# Nanobody design review: small ribosomal subunit protein bS16c

Target, the eukaryotic protein bS16c: MLKLRLKRCGRKKQPFYKIVVMNANSRRDGFAIEELGFYNPLNKTFKINKGRTIYRLKQGVQPTATLIDLLKKVNILTTPNIK

Starting nanobody: QVQLVESGGGLVQAGDSLRLSCAASGRTAKYYEDGWFRQALGKEREFVAVIDSSGSDTYYTDSVKGRFTISRDNAKNTVYLQMNSLKPEDTAVYYCARKFDDDDDDDDDDDANTYWGQGTQVTVSS

Backbone model:
Amino acid sequence: MLKLRLKRCGRKKQPFYKIVVMNANSRRDGFAIEELGFYNPLNKTFKINKGRTIYRLKQGVQPTATLIDLLKKVNILTTPNIK
Amino acid sequence: QVQLVESGGGLVQAGDSLRLSCAASGRTAKYYEDGWFRQALGKEREFVAVIDSSGSDTYYTDSVKGRFTISRDNAKNTVYLQMNSLKPEDTAVYYCARKFDDDDDDDDDDDANTYWGQGTQVTVSS
């Protein structure tokens, strides 16, 4: 099962995050199956490949709760799932 | 430091099989994953397969499921990618990689805990 999550990167004092698809059973520091973008909390920049992200969501990849909020802010998540 | 050396690449025809090997040496840790990635000309590197250090947990990208098998031989510290039913779209440079799960002050950098081989070319002609 795949998850869509933020993966912490960078130095201890200067973190940033990659937006990744990972195997749900992988440890936090495991390989990203796909890198979809990044989030820099220091300057609040956010970049994401919208097309690839929508494709992964349609495949049933589950975003973490933190990512759901971000994806709503950038209008990638649609209205509540009708399934 | 970890050194990763790939072998087994080459030129084959569609439908053929090929086995890639990745011999690892150097740094050890309690937890790590090994993976195969590939990069076709003009494209970004993409994930192919991953295996945990015990060999029991594997995952594959959809386009290779049922055709490729990742495995490991821990006595030889070697990871394999058995590639069956090769297609022209499998043509790429294949990289093995090892990622450690160490809790070091400088280890929050995802790239700092990842080690890559030099890559081996796989070319599948139709």

The site considered here centres on a target loop running from Asn25 to Ala32. Around it lie Met1, the strand residues Leu2, Lys7, Asn23 and Ile33, and the helical residues Arg52, Tyr55 and Arg56.

All structures and binding outcomes were computed, and none was measured. Numbering is sequential along each chain, without an antibody scheme. Each design was compared with its parent, the best design up to that point.

## 1. Asp105Glu

Asp105 sat in the binder's acidic CDR3, with unknown contacts because the starting nanobody could not be placed reliably on the target. The variant was predicted to bind about as well, and the parent was kept. Glu105 found no lasting partner, so its extra reach apparently added nothing.

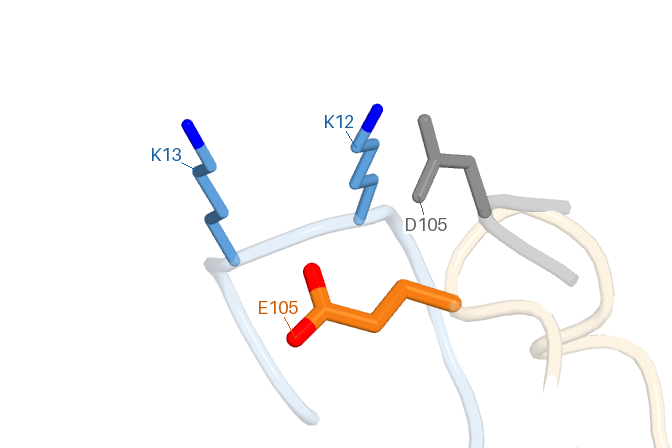
Asp105Glu with target Lys12 and Lys13; close-ups show the old side chain in gray, the new in orange and target residues in blue. Each close-up shows one of several predicted models, with close polar atoms joined by dashes; the text counts only contacts that most of the models share.

## 2. Tyr31Ile, Ala97Asn and Asp110Val

Tyr31 in CDR1 and Ala97 and Asp110 in CDR3 had no assignable contacts. Mutating them together was unfavorable for predicted binding, and the design was dropped. Its placement was also uncertain, leaving the loss unexplained.

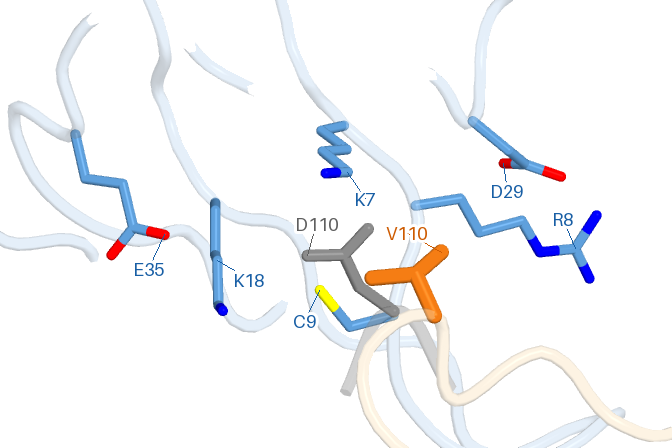
Asp110Val with target Lys7, Arg8, Cys9, Lys18, Asp29 and Glu35.

## 3. Asp111Asn

This mutation removed a CDR3 charge whose partners were unknown. According to the prediction, the variant bound much like the parent, which stayed. No dependable binding geometry emerged.

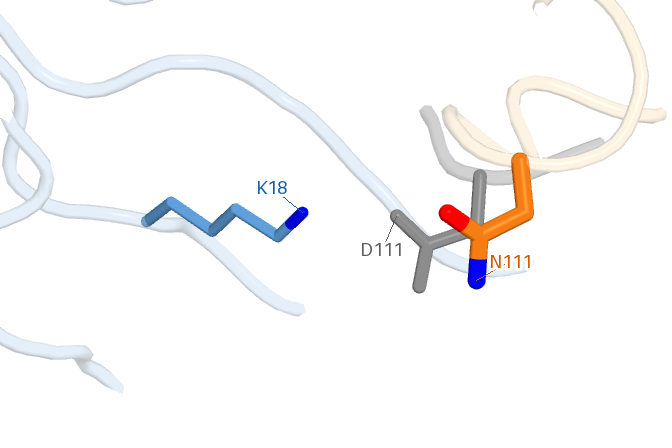
Asp111Asn with target Lys18.

## 4. Asp57Glu

Asp57 in CDR2 likewise had no established partner. With Glu57 in place, the binder was predicted to outbind the parent, and it became the new parent. The complex now had a credible arrangement, in which Glu57 hydrogen-bonded to target Asn25. The extra methylene probably brought the carboxylate within reach of that amide.

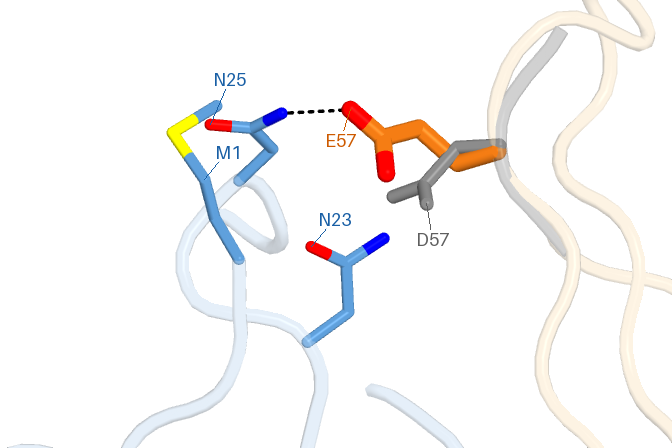
Asp57Glu with target Met1, Asn23 and Asn25, the old binder superimposed on the new pose.

## 5. Glu57Thr

Threonine replaced the glutamate bonded to target Asn25. Predicted binding decreased, so Glu57 was retained. The variant could no longer be placed reliably. Threonine, like aspartate, is shorter than glutamate, which suggested that reach mattered here.

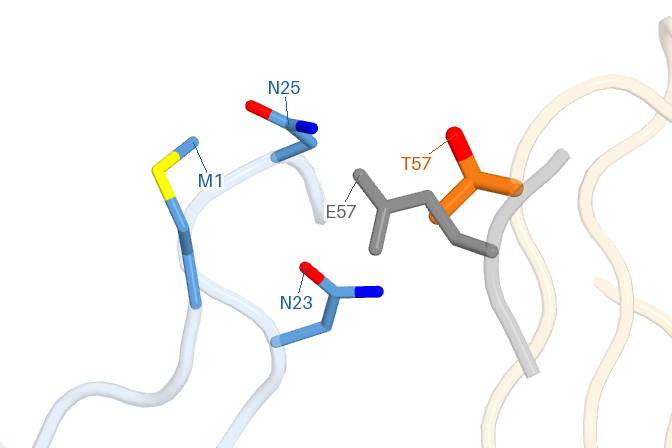
Glu57Thr with target Met1, Asn23 and Asn25.

## 6. Asp103Arg

Asp103 in CDR3 made no persistent contact with the target. With its charge reversed, modelled binding appeared diminished, and the parent stood. The placement became uncertain, and no lost Asp103 contact could account for that.

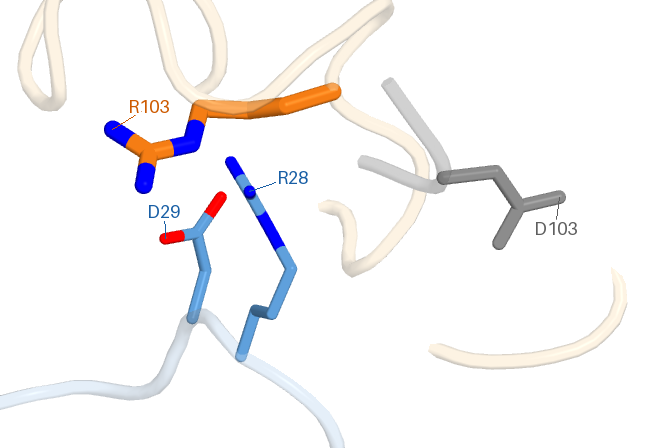
Asp103Arg with target Arg28 and Asp29, the variant superimposed on the parent's pose.

## 7. Tyr59Leu

Tyr59 in CDR2 lay against target Met1, Leu2, Asn23 and Ile33, and hydrogen-bonded to the Met1 backbone. The leucine variant was predicted to bind worse and was set aside. It had no well-defined position on the target. Leucine is hydrophobic but probably could not cover this patch as a flat ring did.

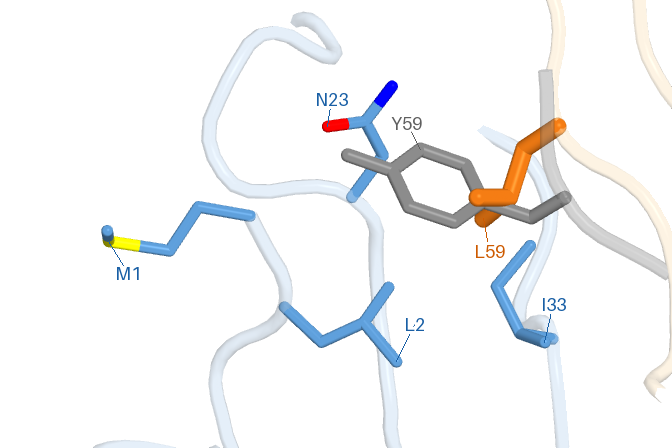
Tyr59Leu with target Met1, Leu2, Asn23 and Ile33.

## 8. Glu33Tyr, Asp34Gln and Asp110Ser

In CDR1, Glu33 hydrogen-bonded to target Ser26 and the Phe31 backbone and rested against Phe31, which Asp34 only grazed. Asp110 formed a salt bridge with target Lys7. The combination was strongly unfavorable for predicted binding and was discarded. No reliable complex remained. Losing the Glu33 hydrogen bonds was a plausible cause, but the mutations were not separated.

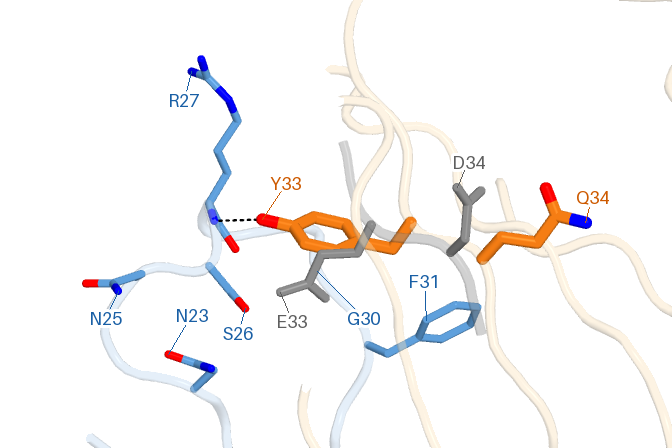
Glu33Tyr and Asp34Gln with target Asn23, Asn25, Ser26, Arg27, Gly30 and Phe31.

## 9. Tyr31Asp, Tyr59Arg and Phe100Leu

Binder Tyr31 leaned on target Arg27 and hydrogen-bonded to it, Tyr59 covered the Leu2 and Ile33 patch, and Phe100 in CDR3 brushed target Asp29. According to the prediction, this variant bound far worse than the parent, which was kept. Its placement was unresolved. Removing both contacting tyrosines may have been costly, though no single mutation could be blamed.

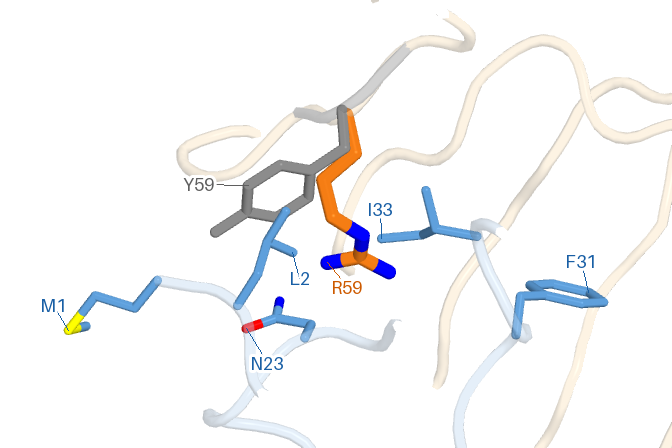
Tyr59Arg with target Met1, Leu2, Asn23, Phe31 and Ile33, the variant superimposed on the parent's pose.

## 10. Gly35Phe

Gly35, at the end of CDR1, made slight contact with target Phe31. With phenylalanine there, the binder was expected to underperform the parent by a wide margin, and glycine stayed. The model no longer settled on a binding position. The added ring probably crowded the space used by Phe31.

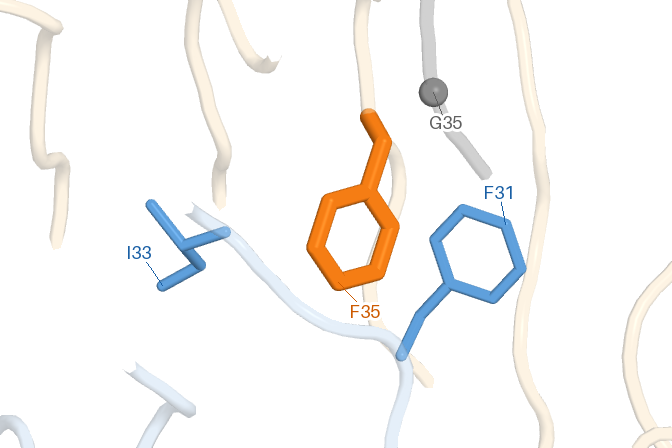
Gly35Phe with target Phe31 and Ile33.

## 11. Phe100Asp, Asp103Arg and Asp111Ala

Of these CDR3 residues, Phe100 grazed target Asp29, while Asp103 and Asp111 had no consistent partners. Predicted binding increased, and all three mutations were carried forward.

Arg103 lightly touched target Arg27, and Asp100 and Ala111 made no stable contact. Elsewhere, Glu57 gained a hydrogen bond to target Asn23, and Asp101 no longer sat close to the like-charged target Asp29. Asp110 lost its salt bridge to Lys7, and Thr114 left Phe31. The benefit may have come from a rearranged CDR3. Asp103Arg alone had lowered predicted binding, so the gain could be credited only to the combination.

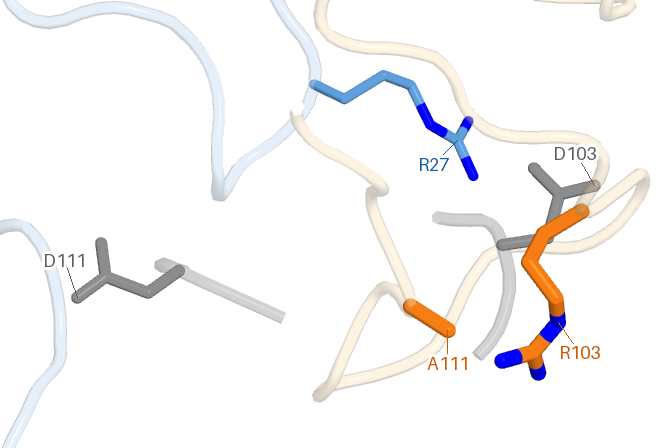
Asp103Arg and Asp111Ala with target Arg27.

## 12. Asp101Trp

Asp101 in CDR3 lay against target Arg27 and formed a salt bridge with it. With tryptophan present, modelled binding appeared enhanced, and this design became the parent.

Trp101 spread across target Arg27, Asp29 and Gly30. Asp109 gained a salt bridge to target Arg28, and Glu57 came to rest against Asn25. An indole can stack on arginine and cover the backbone exposed at glycine, which probably helped outweigh the lost charge pair.

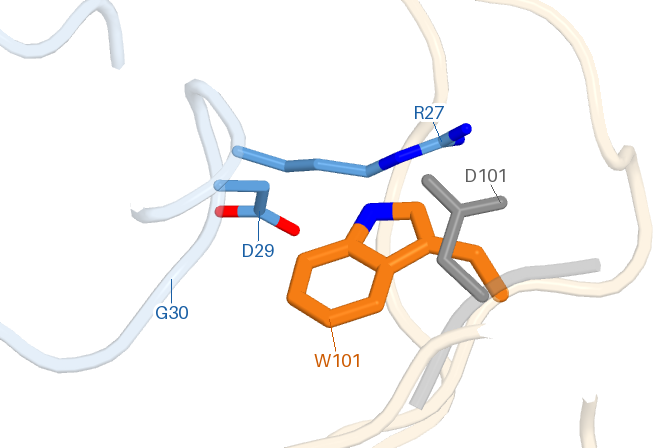
Asp101Trp with target Arg27, Asp29 and Gly30.

## 13. Arg98Tyr

Arg98, at the base of CDR3, made only glancing contact with target Phe31. The tyrosine variant was predicted to bind far worse and was not kept.

Tyr98 touched Phe31 just as lightly. Glu57 and Tyr59 gained contacts with target Met1, but Glu57 no longer rested against Asn25, the Asp109 bridge to Arg28 broke, and Ala112 left Asp29. These distant changes suggested that Arg98 supported the shape of CDR3.

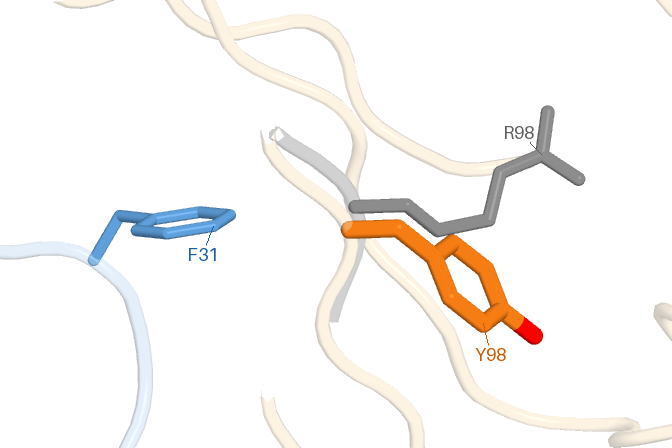
Arg98Tyr with target Phe31.

## 14. Asp34Glu

Asp34 in CDR1 skimmed target Phe31. Lengthening it was unfavorable for predicted binding, so aspartate was retained. Glu34 made the same marginal contact, while Glu57 lost its packing against target Asn25. A small shift of the binder was possible, but the local contacts did not explain the result.

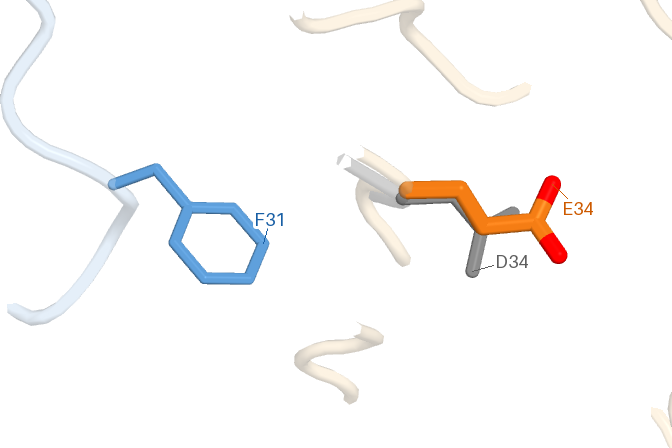
Asp34Glu with target Phe31.

## 15. Tyr59Phe

In this parent, Tyr59 lay against target Leu2, Asn23 and Ile33 and hydrogen-bonded to the Met1 backbone. According to the prediction, the phenylalanine variant bound about equally well, and the parent remained.

Phe59 kept the packing but lost the hydrogen bond, and Glu33 lost its bond to the target Phe31 backbone. The ring therefore seemed to matter more than the hydroxyl.

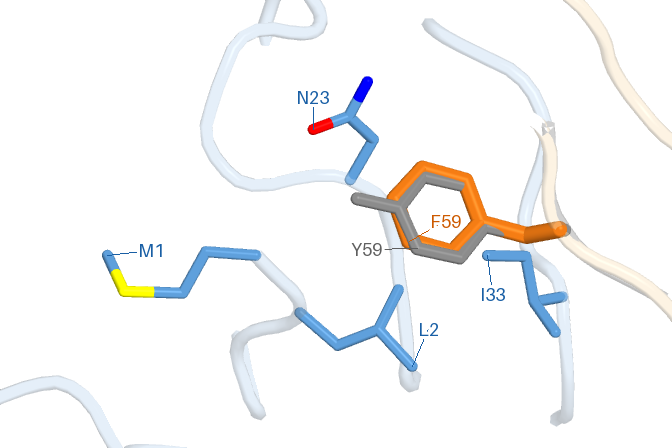
Tyr59Phe with target Met1, Leu2, Asn23 and Ile33.

## 16. Tyr59Asn

A small amide replaced the ring covering target Leu2, Asn23 and Ile33. With Asn59, the binder was expected to underperform the parent, and tyrosine stayed.

Asn59 still touched Leu2 and Ile33 and hydrogen-bonded to Asn23, while binder Asp52 gained a bond to target Asn25. Glu57, however, lost its bonds to both target asparagines. As with leucine, the likely shortfall was the missing ring, which may also have kept Glu57 aligned.

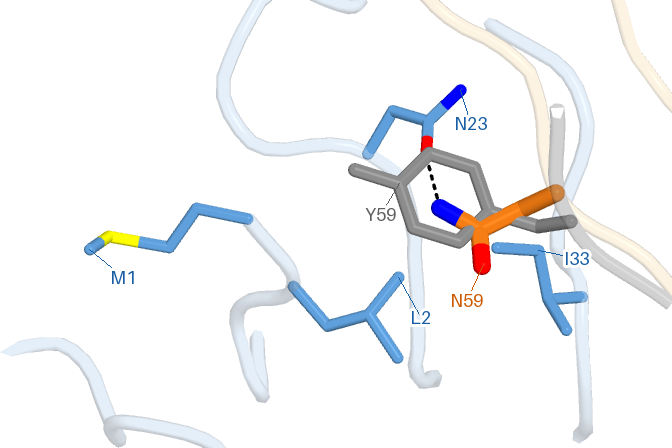
Tyr59Asn with target Met1, Leu2, Asn23 and Ile33.

## 17. Ala111Lys

Ala111 in CDR3 lay at the margin of target Asp29. With lysine present, modelled binding appeared essentially unaffected, and the parent was kept.

Lys111 only grazed Asp29, without forming a salt bridge. Asp104 gained a backbone hydrogen bond to target Arg27, while Asp109 lost its bridge to Arg28, changes that may have offset each other.

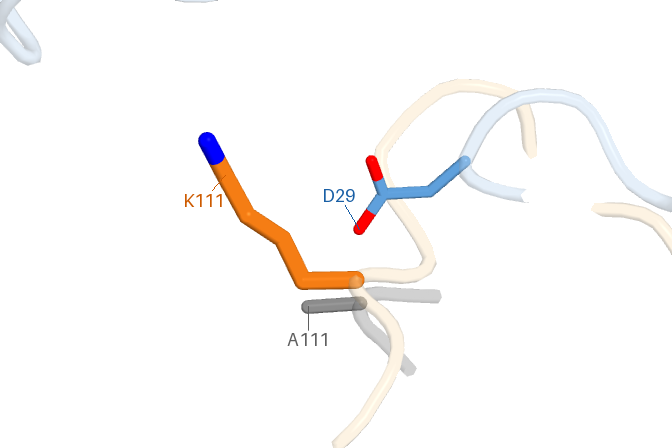
Ala111Lys with target Asp29.

## The best design and what the target wants

Design 12 was the best overall: QVQLVESGGGLVQAGDSLRLSCAASGRTAKYYEDGWFRQALGKEREFVAVIDSSGSETYYTDSVKGRFTISRDNAKNTVYLQMNSLKPEDTAVYYCARKDWDRDDDDDDDAANTYWGQGTQVTVSS

It carried Asp57Glu, Phe100Asp, Asp101Trp, Asp103Arg and Asp111Ala. It was predicted to bind far better than the starting nanobody, with moderate confidence in the modelled interface.

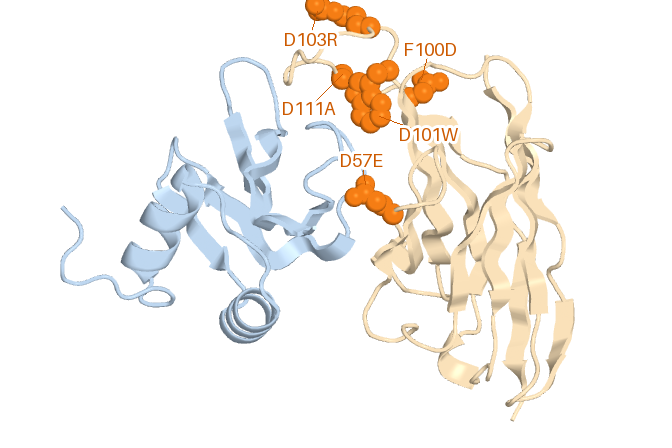
The final complex, with the target in pale blue, the binder in pale orange and the side chains that differ from the start as orange spheres.

In CDR2, the predictions favored the reach of glutamate at position 57, bonding to target Asn23 and Asn25. Beside it, they favored an aromatic ring at 59, tyrosine or phenylalanine, over target Leu2 and Ile33. Binder Phe47 and Val50 also covered Ile33.

Target Phe31 nestled against binder Glu33, Phe37, Val50, Ala97 and Lys99, with Glu33 also bonding to target Ser26. The predictions favored leaving room here with Gly35, and keeping Asp34 and Arg98 despite their slight contacts.

Over the target loop, they favored tryptophan at 101. Binder Tyr31 also lay against Arg27, while Asp109 and Asp110 paired with Arg28 and Arg27, and framework Asp62 paired with target Arg52. These roles were not tested singly, nor were the like-charge approaches of binder Lys65 to target Arg56 and binder Lys99 to target Lys7.

The predictions argued against shortening residue 57, removing the ring at 59, lengthening residue 34, or placing aromatic side chains at 35 or 98.